A nanobody against the iron transporter FeoA

An arginine on a helix of FeoA, an iron transport protein from the Terrabacteria group, lay among phenylalanine rings and an aspartate of the starting nanobody. All structures and effects on binding described here were predicted by computation, not measured.

Target sequence: MYLCDGTVGNSYKVKEIKLPINIEKRLEALGMTQGTPIEVLNSKGHGILIVKIRGTRFALGRNITKNILVG

Starting nanobody, numbered sequentially rather than by an antibody scheme: EVQLLESGGGLVQPGGSLRLSCAASGFTFSDYDMSWVRQAPGKGPEWVSGIFFDGSIIMYADSVKGRFTISRDNSKNTLYLQMNSLRAEDTAVYYCAKYKFSGGHLYPDYRGQGTLVTVSS

Modelled complex:
Amino acid sequence: MYLCDGTVGNSYKVKEIKLPINIEKRLEALGMTQGTPIEVLNSKGHGILIVKIRGTRFALGRNITKNILVG
Amino acid sequence: EVQLLESGGGLVQPGGSLRLSCAASGFTFSDYDMSWVRQAPGKGPEWVSGIFFDGSIIMYADSVKGRFTISRDNSKNTLYLQMNSLRAEDTAVYYCAKYKFSGGHLYPDYRGQGTLVTVSS
């Protein structure tokens, strides 16, 4: 499943990041690597999810979350 | 020469709002990830929020959760911080910071002179 379909209150593990390499490398540097838990904290509308990864909160739009495969 | 000039600070009551701006020059603004860092009196610097070079991804510290919004306008070479529901603990000098991405890591590269935000009754 993709992160954009994730439910608030649940955690998912990163399986694959299907984003441009310069974005993927930055996300990896910030701890978004295969197997890393992503906690979905909130949905702010307009397709924006608030997630927590290794203690850092991210605001991710649907253009990002539709390209992150999770399990 | 890199220049980052913060503005918009001031005195505000608890629960109030401020919008900070950072005017950037001397580099290709749209190539660089940016953040806001604050330093309260007598304390070390604290990273507040960050935004990728193209605005695609935004990050926050837990301390500002849901109250602050970072944004950028690459056509105006300007970084912003909208601060809502301000608290006394938000009192600090706020700095705009430029980052570089090298060797698989993001490093602070330059920061401005800062703008003072005081939250007090």

That arginine, target R26, formed a salt bridge with binder D33 and lay against binder F52, F53 and F101. Nearby, target I23, L27, L30, F58, L60 and I64 presented a nonpolar surface, while target R57 and A59 made backbone hydrogen bonds with binder Y60 and I58, respectively. Each variant was made by mutating the best design so far and was compared with it.

1. When D31Q+Y99I was introduced into the starting design, predicted binding improved. Position 31 in CDR1 only grazed target R26 as either aspartate or glutamine, and position 99 in CDR3 had no stable target contact before or after. The contacts did not explain the gain, and neither mutation was tested alone. Both were carried forward.

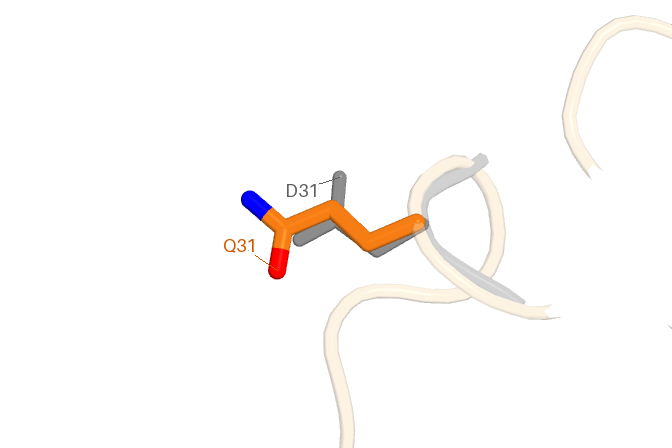
D31Q is shown with no target residue near enough to draw; in the close-ups, old side chains are gray, new ones orange and target residues blue. Here and below, any dashes link polar atoms that lie close in one sampled model; the description keeps to bonds found in a majority of the models.

2. F101V rendered the binder far less potent in the predictions. The CDR3 phenylalanine had rested against target K25 and R26, whereas the valine variant could not be placed reliably on FeoA. A short, branched side chain probably could not cover the long aliphatic stems of lysine and arginine.

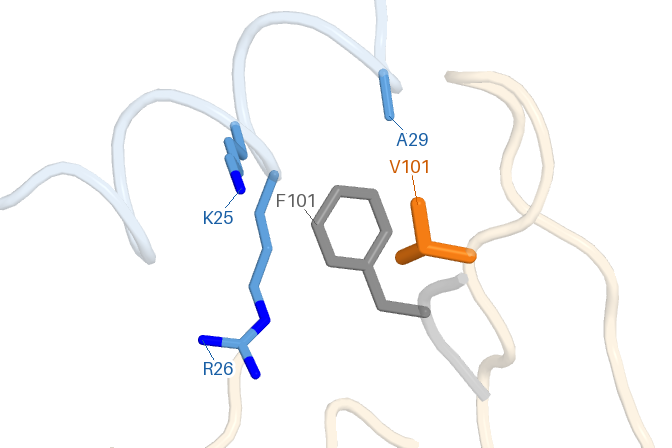
F101V is shown with target K25, R26 and A29.

3. The F52L variant showed greatly reduced predicted binding. In CDR2, F52 had contacted target I23, R26, L27 and L30, and with leucine no dependable complex emerged. Because leucine is also nonpolar, the result suggested that the size and flat shape of the ring mattered.

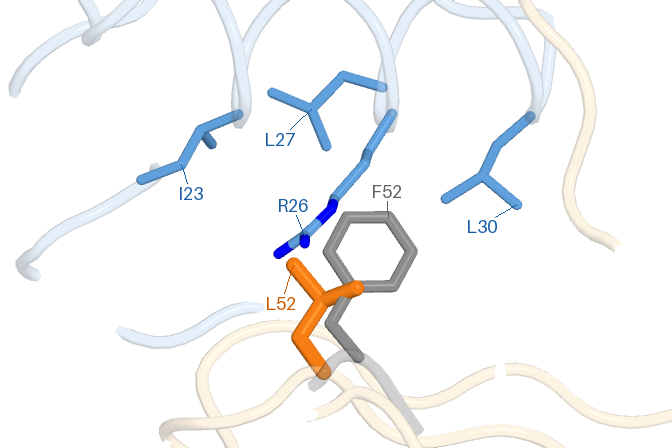
F52L is shown with target I23, R26, L27 and L30.

4. When F101Y was introduced, modelled binding declined sharply. Tyrosine retained the ring that had met target K25 and R26, yet the binding mode became uncertain. The added hydroxyl may have lacked room or a hydrogen-bonding partner.

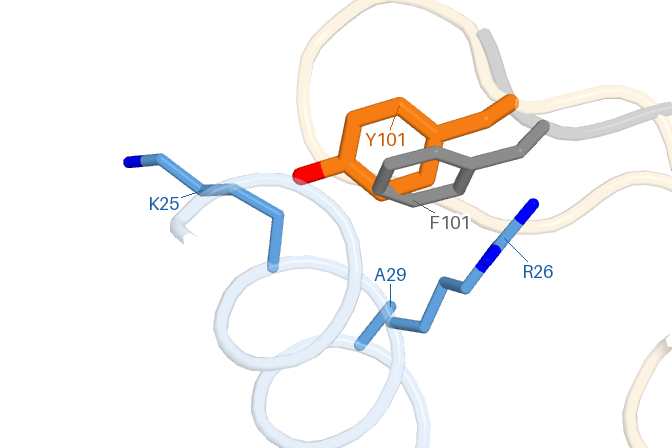
F101Y is shown with target K25, R26 and A29.

5. M59Y was predicted to render the binder less potent. Both side chains at this CDR2 position lay against target L30, T56 and F58, so no lost contact accounted for the decline. Flexible methionine possibly fitted between helix and strand more comfortably than a rigid ring, and it was retained.

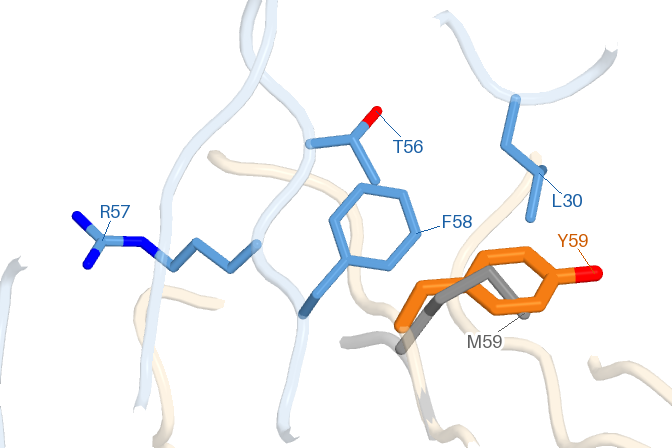
M59Y is shown with target L30, T56, R57 and F58.

6. The F101G variant showed much weaker computed binding. Glycine removed the side chain that had covered target K25 and R26, and no convincing arrangement of the complex remained. Added flexibility in CDR3 may have compounded the loss of packing.

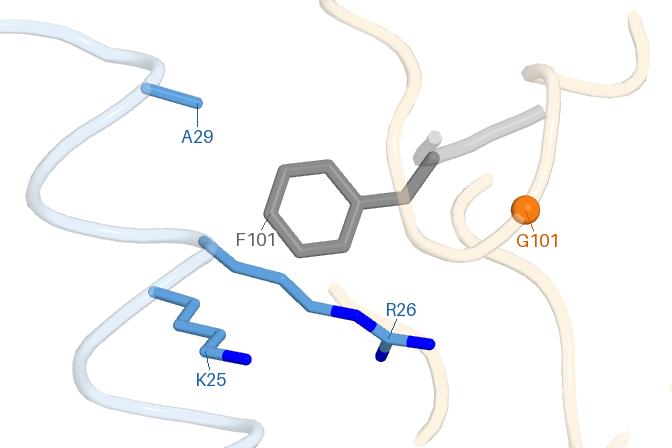
F101G is shown with target K25, R26 and A29.

7. When F101E was introduced, predicted binding fell steeply. Glutamate could in principle pair with target K25 or R26, but the binder had no well-defined position. These basic residues apparently served position 101 better as a packing surface than as charge partners.

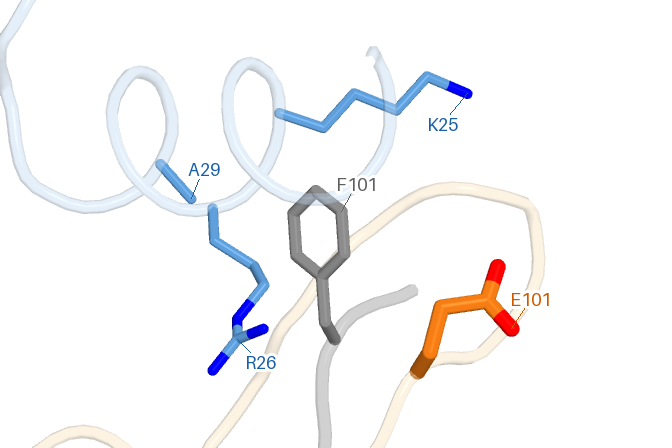
F101E is shown with target K25, R26 and A29.

8. F52Y left the binder far less potent in the modelling. The contacts of phenylalanine with target I23, R26, L27 and L30 gave way to an uncertain complex. A hydroxyl was plausibly costly to accommodate against this largely nonpolar helix face.

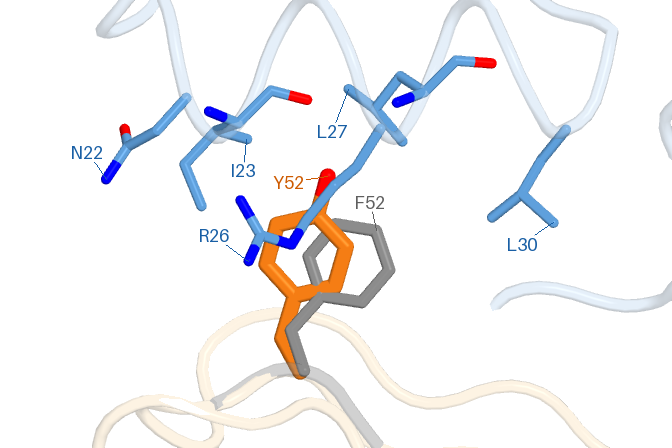
F52Y, overlaid on the earlier design's pose, is shown with target N22, I23, R26, L27 and L30.

9. The F52P variant showed severely reduced predicted binding. No reliable interface was obtained. Proline probably could not span the target helix from I23 to L30 as phenylalanine had, and its constrained backbone may also have distorted CDR2.

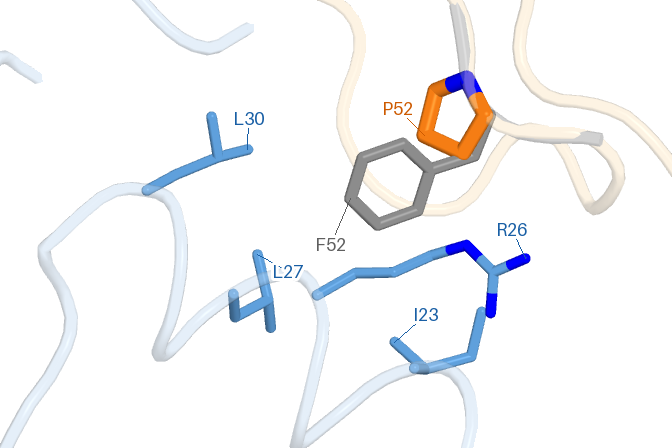
F52P, overlaid on the earlier design's pose, is shown with target I23, R26, L27 and L30.

10. When L106N was introduced, computed binding declined greatly. The CDR3 leucine had rested on target L30, and the asparagine variant could not be positioned with confidence. As the two side chains are roughly similar in size, placing a polar amide against a leucine was the likely cost.

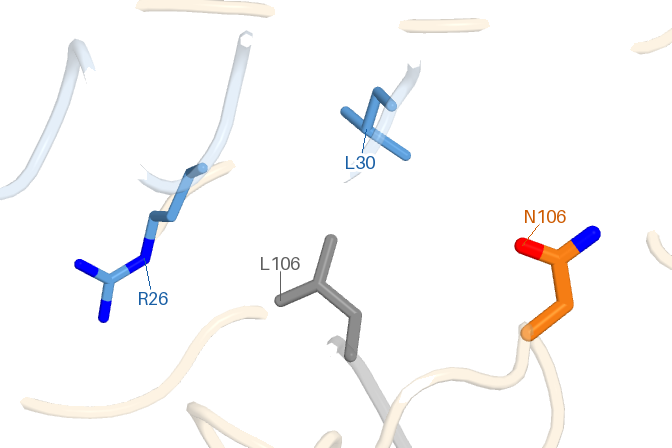
L106N, overlaid on the earlier design's pose, is shown with target R26 and L30.

11. F53W+F101L was predicted to render the binder much less potent. F53 had contacted target N22, I23 and R26, and F101 target K25 and R26; the new contacts could not be established. Given the earlier results at 101, leucine alone might have sufficed for the loss, leaving the effect of tryptophan unknown.

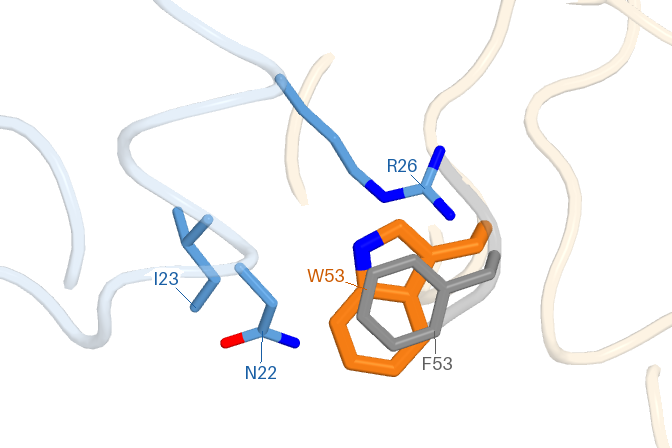
F53W is shown with target N22, I23 and R26.

12. The I58M variant showed greatly improved predicted binding. Like isoleucine, methionine at this CDR2 position lay against target A59 and shared a backbone hydrogen bond with it, so the contacts alone did not explain the gain. An unbranched, flexible side chain may have let the paired strands settle together more favorably. I58M joined D31Q+Y99I in the best design so far.

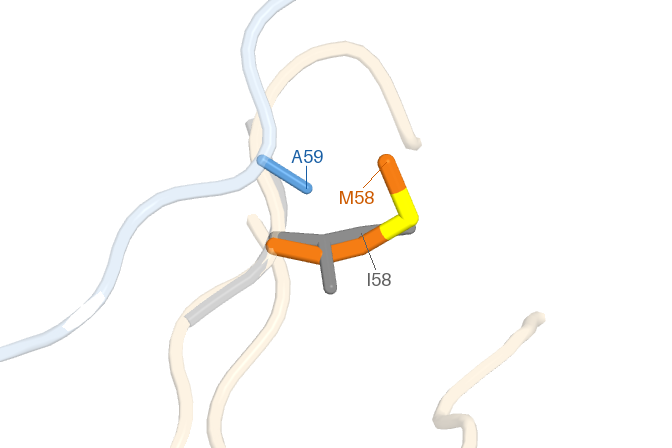
I58M is shown with target A59.

13. When I57Y+F101A was introduced into that design, modelled binding dropped sharply. I57 had nestled among target L27, F58, L60 and I64, and F101 against K25 and R26, but the variant had no trustworthy placement. Tyrosine may have crowded the nonpolar patch, although losing the ring at 101 could have explained the result by itself.

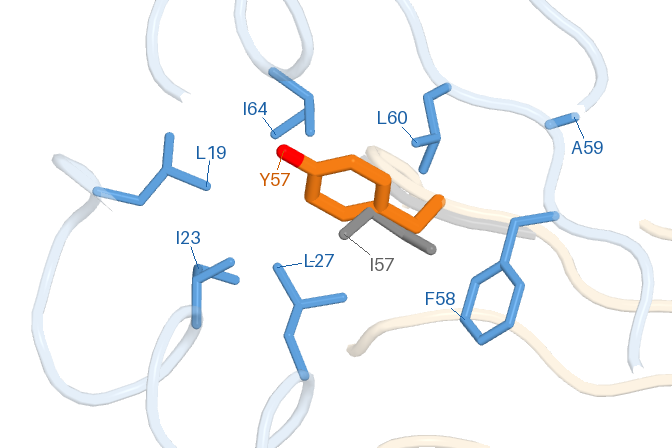
I57Y, overlaid on the earlier design's pose, is shown with target L19, I23, L27, F58, A59, L60 and I64.

14. M58Y rendered the binder far less potent in the predictions. Tyrosine preserved the backbone hydrogen bond and packing with target A59, but neighboring binder I57 lost contact with target F58. The bulky ring perhaps shifted this stretch of CDR2, consistent with a position better suited to a slender side chain than to a branched or aromatic one.

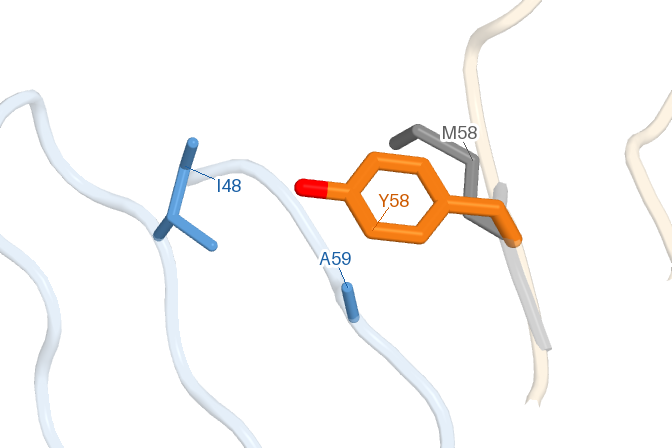
M58Y is shown with target I48 and A59.

15. The Q31Y+F101E variant showed much reduced computed binding. Q31 had only brushed target R26, whereas F101 had lain against K25 and R26, and the new complex was poorly defined. F101E had already caused a large loss alone, and tyrosine at 31 did not rescue it.

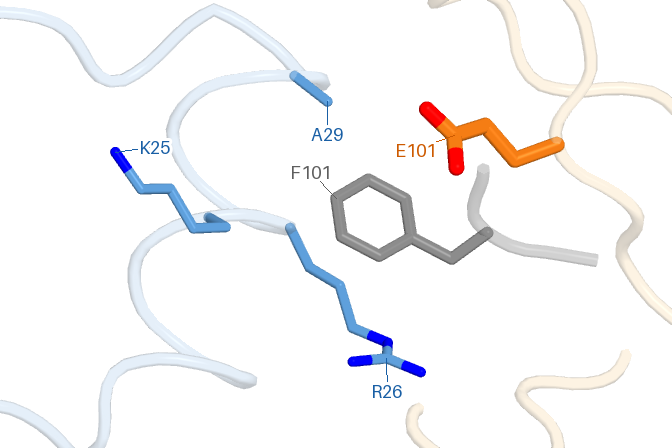
F101E, overlaid on the earlier design's pose, is shown with target K25, R26 and A29.

16. When D54M was introduced, predicted binding held roughly steady. Aspartate in CDR2 had scarcely reached target I23, whereas methionine packed against it. Binder S56 also gained a backbone hydrogen bond with target G61 and a hydrogen bond to target N63, but binder F52 lost contact with I23. These changes may have offset one another, and the mutation was not carried forward.

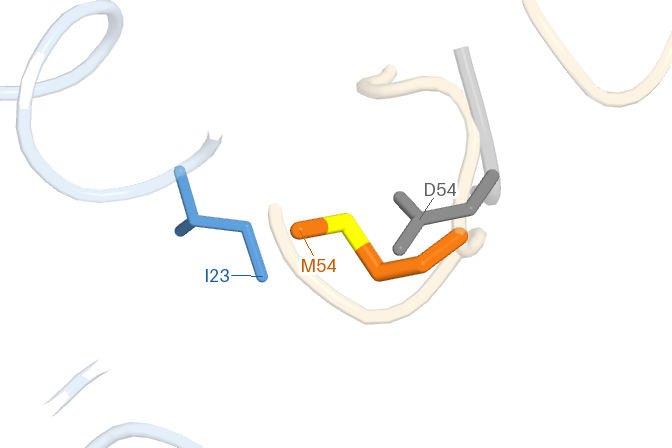
D54M is shown with target I23.

17. F53D+I57W was predicted to leave the binder far less potent. No credible binding mode remained. Aspartate removed the ring that had met target N22, I23 and R26, while tryptophan may have been too large for the space among target L27, F58, L60 and I64. Their contributions could not be separated.

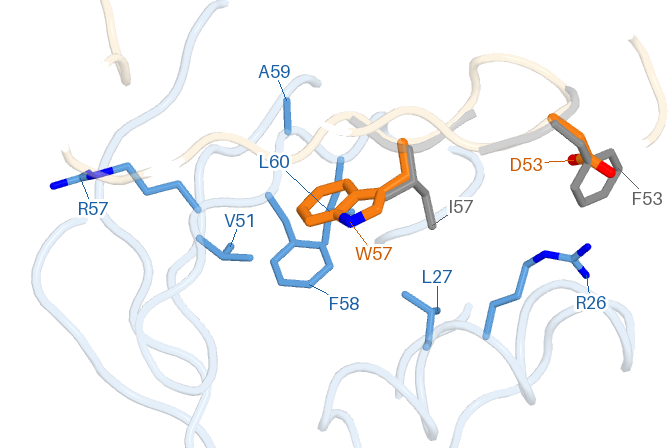
F53D+I57W, overlaid on the earlier design's pose, is shown with target R26, L27, V51, R57, F58, A59 and L60.

The best design overall was variant 12, carrying D31Q+I58M+Y99I. Its predicted binding was far better than that of the start, and its interface was modelled with moderate confidence.

Final sequence: EVQLLESGGGLVQPGGSLRLSCAASGFTFSQYDMSWVRQAPGKGPEWVSGIFFDGSIMMYADSVKGRFTISRDNSKNTLYLQMNSLRAEDTAVYYCAKIKFSGGHLYPDYRGQGTLVTVSS

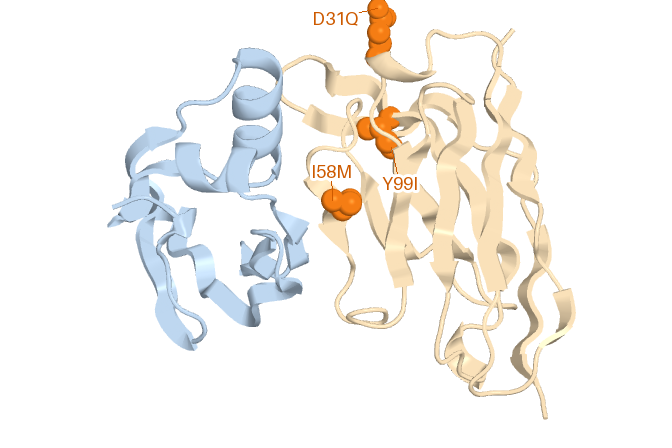
The final complex is shown with the target in pale blue, the binder in pale orange and the side chains that differ from the start as orange spheres.

Taken together, the predictions favored closely fitted nonpolar side chains against the FeoA helix. Phenylalanine was preferred at binder position 52, across target I23, R26, L27 and L30, and at 101, against target K25 and R26; leucine was preferred to asparagine at 106, beside target L30. Along the target strand, methionine was favored at binder 58 and 59, next to target A59 and F58, respectively. Binder F53 and I57 also carried nonpolar contacts, but were only mutated in pairs, so their individual requirements remained uncertain.

The best model also retained backbone pairing of binder M58 and Y60 with the target strand, and salt bridges from binder D33 to target R26 and from binder D62 to target K52 and R57, although those aspartates were never varied. The predictions argued against smaller side chains or tyrosine at 52 and 101, against tyrosine at 58 and 59, and against trading the ring at 101 for a negative charge merely because the opposing residues were basic.